A nanobody against a gammaproteobacterial ATPase

The surface that the nanobody covered on this ATPase from Gammaproteobacteria had three parts: an exposed loop, a neighbouring patch of aromatic and aliphatic side chains, and a helical stretch bearing both positive and negative charges. All structures and outcomes described here were computed, with the predicted interface as the basis for comparison, and none was measured.

Target sequence: MSDSSAVIRTERAAFEQQTDGWKVMLERELATVPAQVWTWLTDPDHLRQWLAPGEMDLSPGGRVRIEFEMSGEPIDSHIIELEPERHLTYSWSNGDAPRRPLRWDLAPTNSGTRLTLTIGLLPEDQIAISAAGWDAHLQMLEAAVAGVPLSFPVARFKESRSRFEEALSASP

Starting nanobody: QVQLVESGGGLVQAGGSLRLSCAASGFTLSPTELAWYRQAPGKEREWVAAIELYLLIIKYADSVKGRFTISRDNAKNTVYLQMNSLKPEDTAVYYCYVESDDDYWGQGTQVTVSA

Residues are numbered sequentially along each chain, without an antibody numbering scheme. At the start, the binder's CDR2 residue Leu55 sat among the target's Phe68, Trp92, Trp134 and His137, with a backbone hydrogen bond to Trp92. Binder residues 58 to 60 followed the target's Met70 to Glu73 loop, while CDR1 and CDR3 met its helical Phe157, Lys158 and Arg161. This design was the first running best.

The first mutant, Y54F with L56I, ranked worse. In CDR2, Tyr54 had rested against the target's Ile129, Gly133, Phe152 and Phe157, and Leu56 against its Gln126. The edits only removed a hydroxyl and moved a branch, yet the mutant could not be placed reliably, and the old contacts did not explain why.

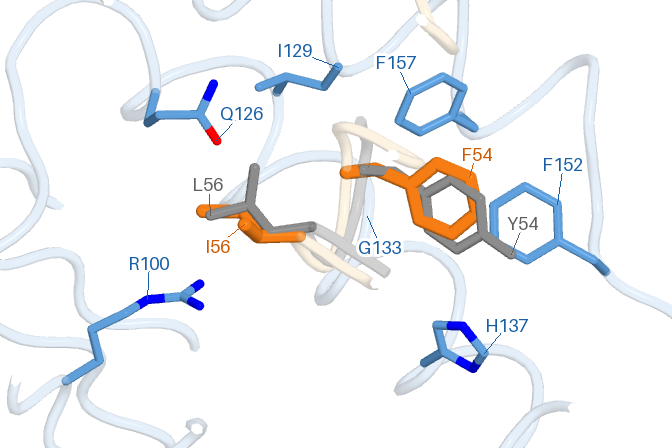
Y54F and L56I near target Gln126, Ile129 and Phe157, with old side chains gray, new ones orange and target residues blue. Throughout, dashed lines are the polar contacts of just the one model drawn; a bond that most other predictions lack is treated as absent in the text.

Predicted affinity fell with S30D and D101N. Ser30 in CDR1 had hydrogen-bonded through its backbone to the target's Arg161, and Asp101 in CDR3 had grazed its Lys158. No dependable pose emerged. Removing an acid beside the lysine, or adding one near the target's Glu165, may have been unfavorable.

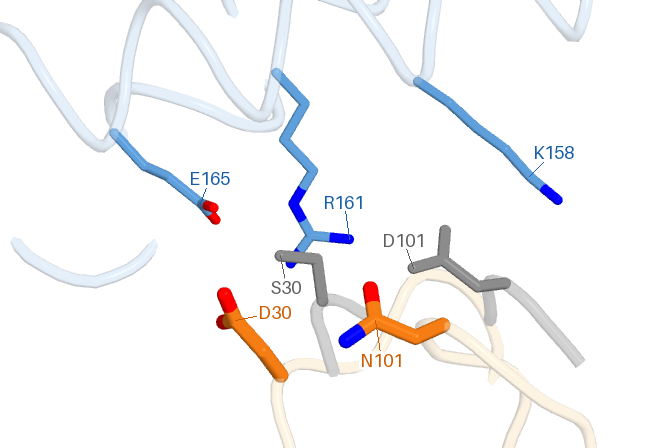
S30D and D101N with target Lys158, Arg161 and Glu165.

S30W with K59W gave weaker predicted binding. Tryptophans replaced the small serine beside the target's Arg161 and the flexible CDR2 lysine that had lain against its Met70. The binding mode became uncertain, perhaps because one of these sites could not house a rigid double ring.

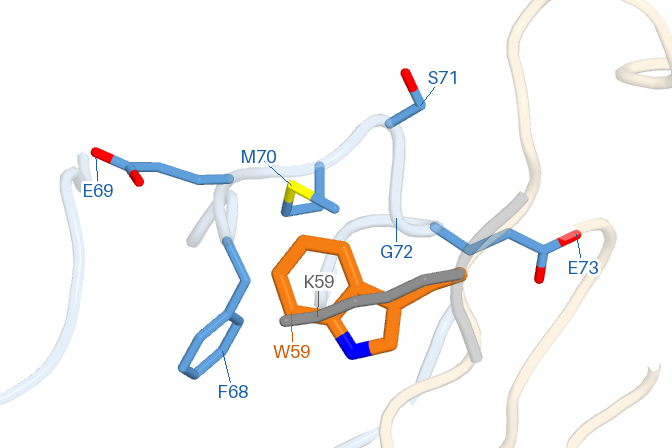
K59W beside the target loop from Phe68 to Glu73.

The mutant carrying L53I and L55Y ranked far worse and had no trustworthy pose. Leu53 in CDR2 had only brushed the target's Gln126 and Ile129, whereas Leu55 had occupied the aromatic pocket. A longer, polar-tipped tyrosine may have fitted that pocket poorly, though the two edits could not be separated.

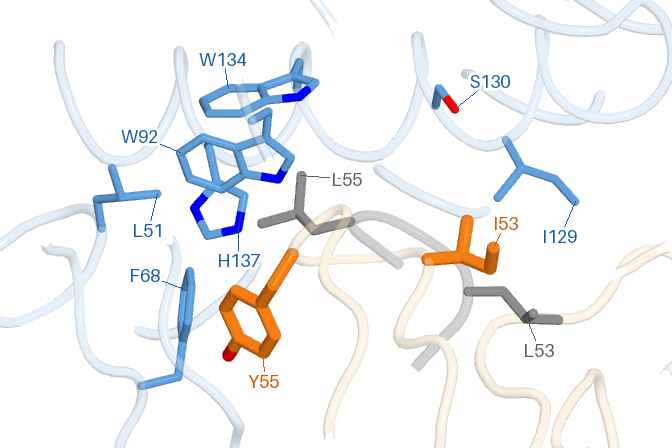
L55Y and L53I with target Phe68, Trp92, Ile129 and Trp134.

With L53W and I58V, predicted binding was sharply reduced, and the placement was again unresolved. Ile58 had made a main-chain hydrogen bond with the target's Glu73, which valine could in principle keep. The added bulk at position 53, close to the target's Ile129, was therefore a plausible cause.

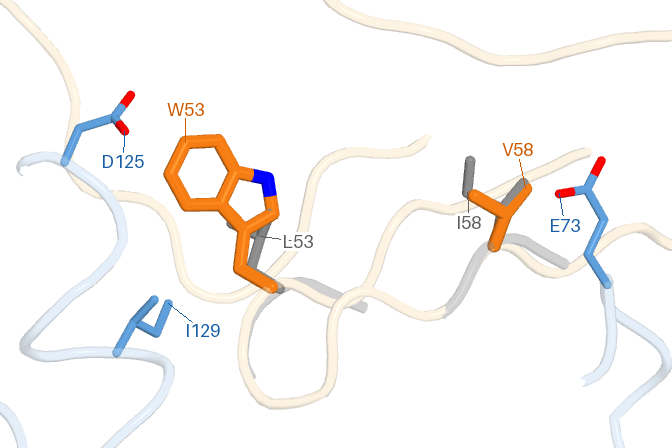
I58V and L53W with target Glu73, Asp125 and Ile129.

Predicted affinity rose with T32I and L56Y. In CDR1, Thr32 had contacted the target's Phe157, and isoleucine reached both that ring and Arg161. A larger nonpolar side chain plausibly suited the ring and the arginine's aliphatic stem. Tyr56 made only light contact with the target's Arg100 and Gln126. Nearby, binder Leu29 gained contact with Arg161, and Ser30 met Ile129 and formed a backbone hydrogen bond to Glu165. Hydrogen bonds from binder Pro31 to Arg161 and from Asn74 to Asp125 were lost. Both edits entered the running best.

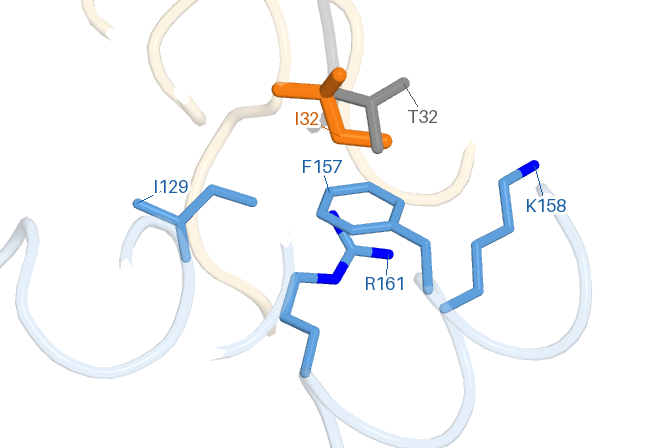
T32I with target Ile129, Phe157, Lys158 and Arg161.

I32E with I57V ranked far worse, yielding no credible pose. Glutamate put a charge where Ile32 had met the target's Phe157 and Arg161, and valine shortened a CDR2 side chain that had reached its Phe68, Ile75 and Trp92. Lost nonpolar contact probably outweighed any attraction to the nearby basic residues.

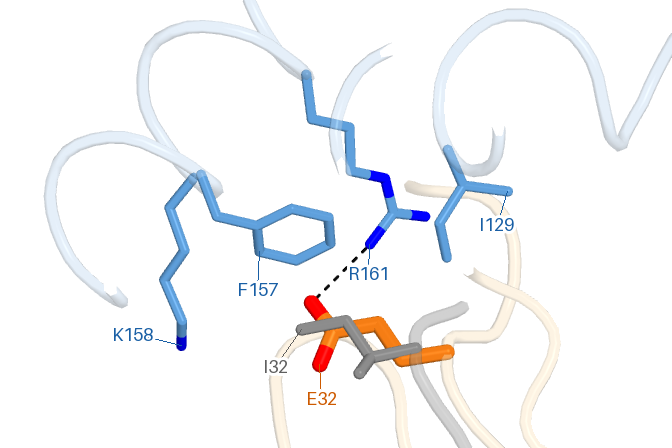
I32E with target Phe157, Lys158 and Arg161.

Predicted binding was much weaker with L53F and L55E. Phenylalanine enlarged a residue at the fringe of the target's Gln126, Ile129 and Ser130, while glutamate replaced the leucine in the aromatic pocket. Burying a carboxylate costs it its water, which may be why no convincing complex was found.

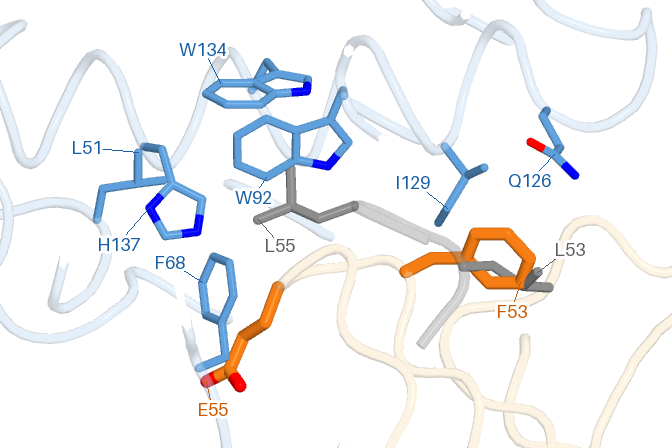
L55E and L53F, laid onto the earlier design's pose, with target Phe68, Trp92, Ile129 and Trp134.

Y54G with S100D improved predicted binding. Glycine gave up the tyrosine's packing and only skimmed the target's Ile129, Ser130, Gly133 and Phe157. Binder Leu55 gained contact with Gly133, although Ile57 lost Ile75. Less bulk, or a more flexible backbone, may have let CDR2 settle against the helix. In CDR3, Ser100 had been in slight contact with the target's Arg161, and aspartate now lay loosely by both Lys158 and Arg161, a sensible place for a negative charge. Either edit could have been responsible, and this mutant became the running best.

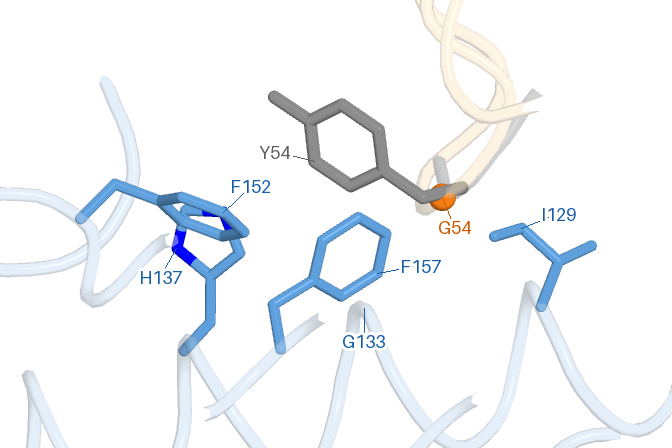
Y54G with target Ile129, Gly133, Phe152 and Phe157.

Predicted affinity fell steeply with S30L and Y56Q. Ser30 had been touching the target's Ile129 and hydrogen-bonding to Arg161 and Glu165, while Tyr56 was peripheral. Leucine has no hydroxyl to offer Glu165, a possible reason for the loss, but the new pose was too uncertain to confirm it.

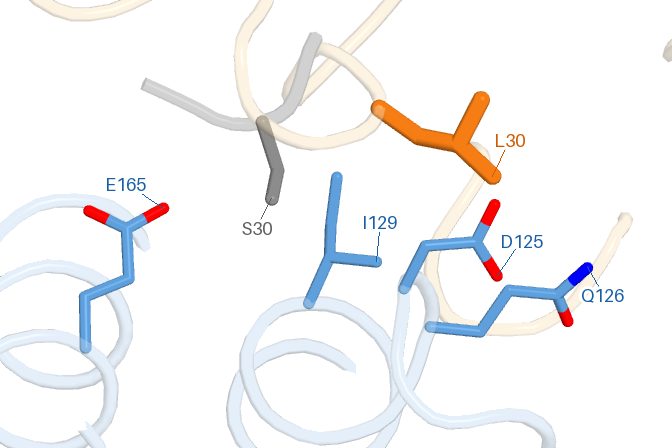
S30L with target Asp125, Gln126, Ile129 and Glu165.

G54I with Y56Q ranked far worse. Ile54 restored packing against the target's Gly133, Phe152 and Phe157, and Gln56 leaned on its Gln126. The binder also gained contacts with the target loop, but CDR1 lost those from Leu29 to Arg161 and Ile32 to Lys158, along with the Ser30 backbone bond to Glu165. Refilling position 54 may have disturbed the seating of CDR1.

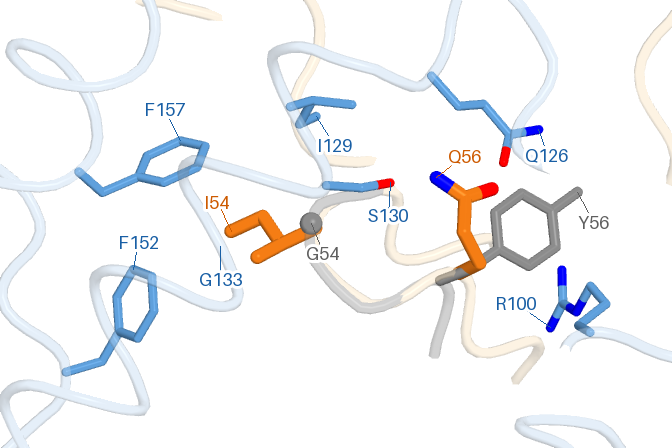
G54I and Y56Q with target Gln126, Gly133, Phe152 and Phe157.

Pairing S30L with L53N greatly reduced predicted binding. Leu30 kept the backbone bond to the target's Arg161 and touched Gln126, but the bonds to Glu165 were gone. Asn53 lay more closely against Ile129 than leucine had. At the target loop, binder Trp47 and Lys59 gained contact with Met70, while Tyr60 and Lys65 lost hydrogen bonds. The result was consistent with a need for polar contact to Glu165.

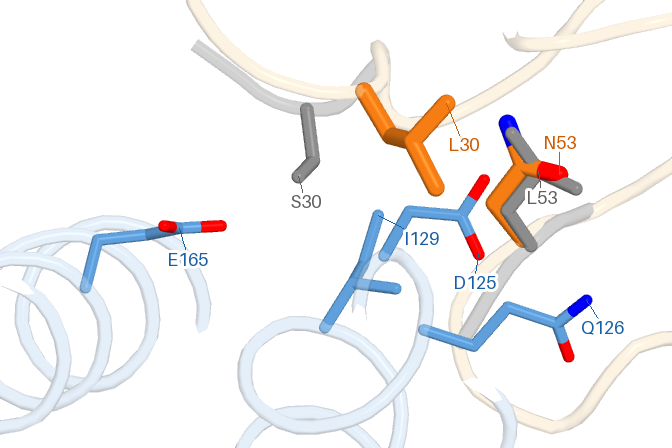
S30L and L53N with target Gln126, Ile129 and Glu165.

The mutant with Y56Q and D103E ranked far worse. Gln56 traded the tyrosine's faint contacts for an equally faint one with the target's Ile129, and CDR3 position 103 had no lasting contact before or after. Binder Leu29 lost Arg161, Ser30 lost its backbone bond to Glu165, and Ile58 lost its packing against Glu73. Contacts at the edited sites did not account for so large a drop.

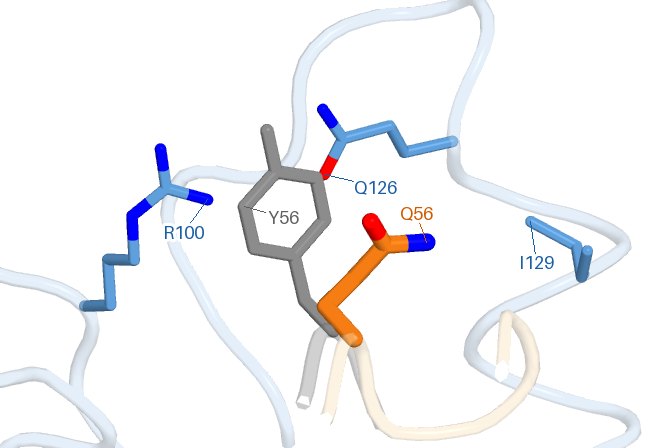
Y56Q with target Arg100, Gln126 and Ile129.

L55H with Y56F gave far weaker predicted binding and no well-defined pose. Phenylalanine merely removed a hydroxyl at the interface's edge. Histidine put a polar ring where leucine had met the target's Phe68, Trp92, Gly133, Trp134 and His137, and seemed the likelier cause.

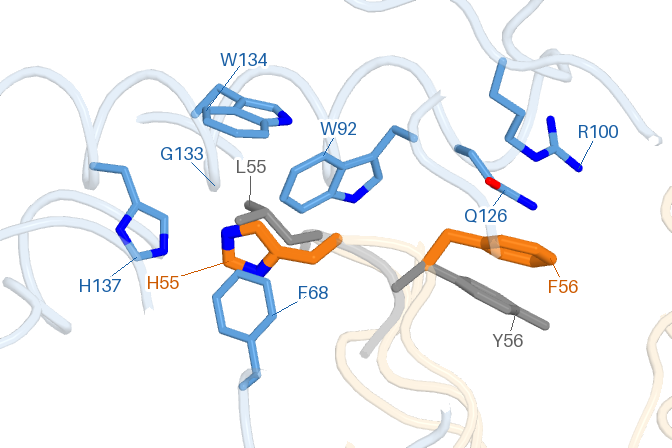
L55H and Y56F with target Phe68, Trp92, Gln126 and Trp134.

Predicted affinity fell a long way with L55I and I57W, and the binder could not be positioned with confidence. Isoleucine kept the pocket residue nonpolar but branched closer to the backbone, while tryptophan added bulk where Ile57 had met the target's Phe68. Shape, as well as hydrophobicity, appeared to matter in this region.

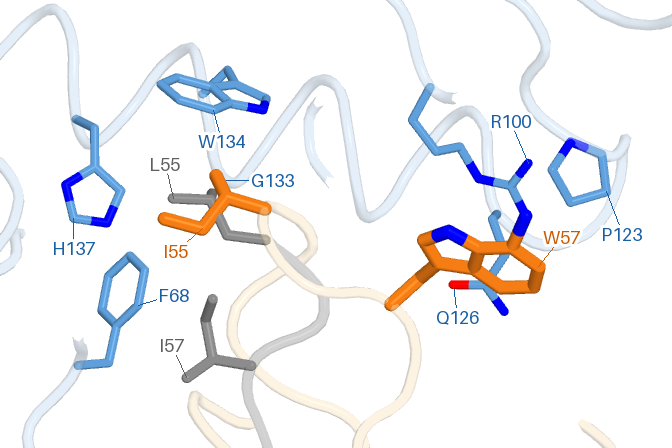
L55I and I57W with target Phe68, Gly133, Trp134 and His137.

S30R with Y56Q ranked worse. Arg30 kept the backbone bond to the target's Arg161 and formed a salt bridge with Glu165, but brought its charge close to Arg161 and lost the serine's contact with Ile129. Binder Leu29 and Ile32 both lost their packing against Arg161, and Gln56 stayed peripheral. The salt bridge apparently did not make up for the accompanying changes.

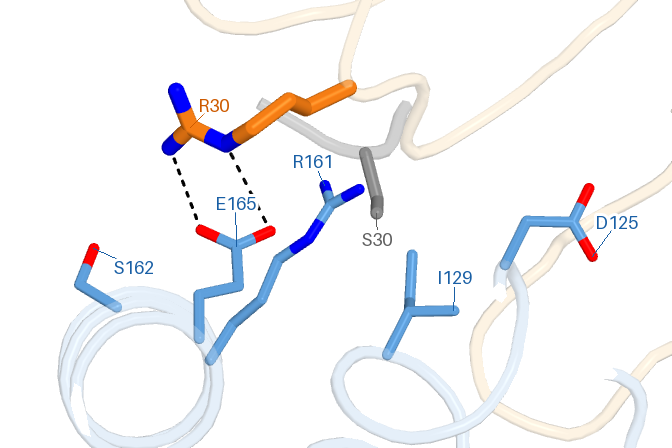
S30R with target Ile129, Arg161, Ser162 and Glu165.

Predicted binding was stronger with L29R and Y56Q. In CDR1, Leu29 had rested against the target's Arg161 and Glu165. Arginine instead formed a salt bridge with Glu165 and a hydrogen bond to Ser162, despite the like charge of Arg161 nearby, and Ser30 kept its own bonds. Gln56 only grazed the target's Gln126, Ile129 and Ser130. Along the target loop, the binder lost backbone bonds to Ser71 and Glu73, while its Trp47, Lys59 and Tyr60 engaged Met70. Since Y56Q had also appeared in several poorer mutants, Arg29 was the likelier source of the gain. Both edits were carried into the running best.

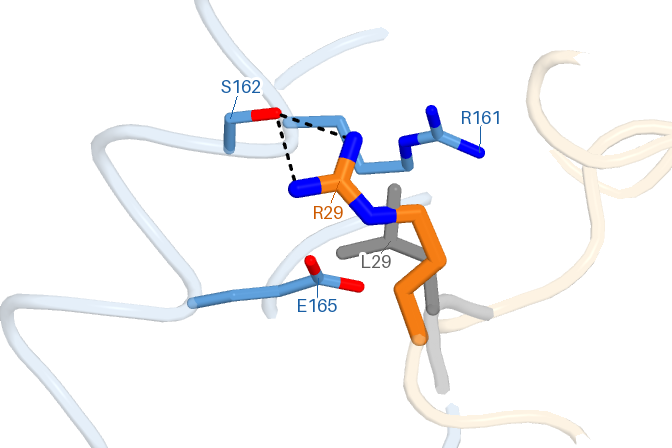
L29R with target Arg161, Ser162 and Glu165.

R29F with D101Y ranked far worse and left the pose in doubt. The edits removed salt bridges from binder Arg29 to the target's Glu165 and from binder Asp101 to its Arg161, as well as the bond to Ser162. Aromatic rings were probably poor substitutes on this charged surface.

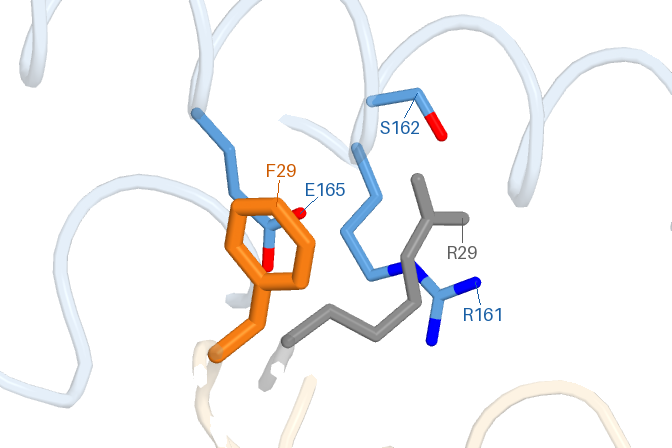
R29F, laid onto the earlier design's pose, with target Arg161, Ser162 and Glu165.

The best design overall carried L29R, T32I, Y54G, L56Q and S100D. It ranked far better than the start, and its interface was predicted with moderate confidence.

Final nanobody: QVQLVESGGGLVQAGGSLRLSCAASGFTRSPIELAWYRQAPGKEREWVAAIELGLQIIKYADSVKGRFTISRDNAKNTVYLQMNSLKPEDTAVYYCYVEDDDDYWGQGTQVTVSA

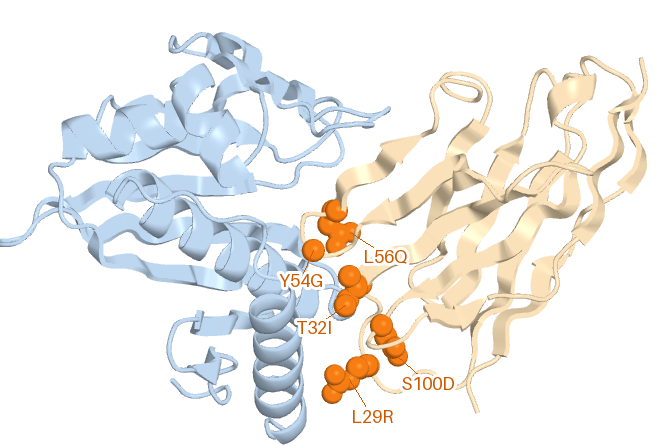
The whole final complex, with the target pale blue, the binder pale orange and side chains that differ from the start as orange spheres.

Because the edits came in pairs, preferences at single positions remained inferences. The predictions favored a nonpolar anchor, with binder Leu55 in the pocket formed by the target's Phe68, Trp92, Gly133, Trp134 and His137, and Ile57 alongside. They favored glycine at 54 and leucine at 53, while position 56 contributed little direct contact. Binder Trp47, Ile58, Lys59 and Tyr60 held the Met70 to Glu73 loop through packing and hydrogen bonds.

On the charged helix, the predictions favored a small hydrogen-bonding Ser30, a nonpolar Ile32 against Phe157, and complementary charges: binder Arg29 for Glu165, Glu99 for Lys158 and Asp101 for Arg161, with Asp100 nearby. They weighed against replacing Leu55, resizing Ile57, adding bulk at 30, 53 or 54, placing an acid at 32, or exchanging the salt-bridging residues for aromatic ones.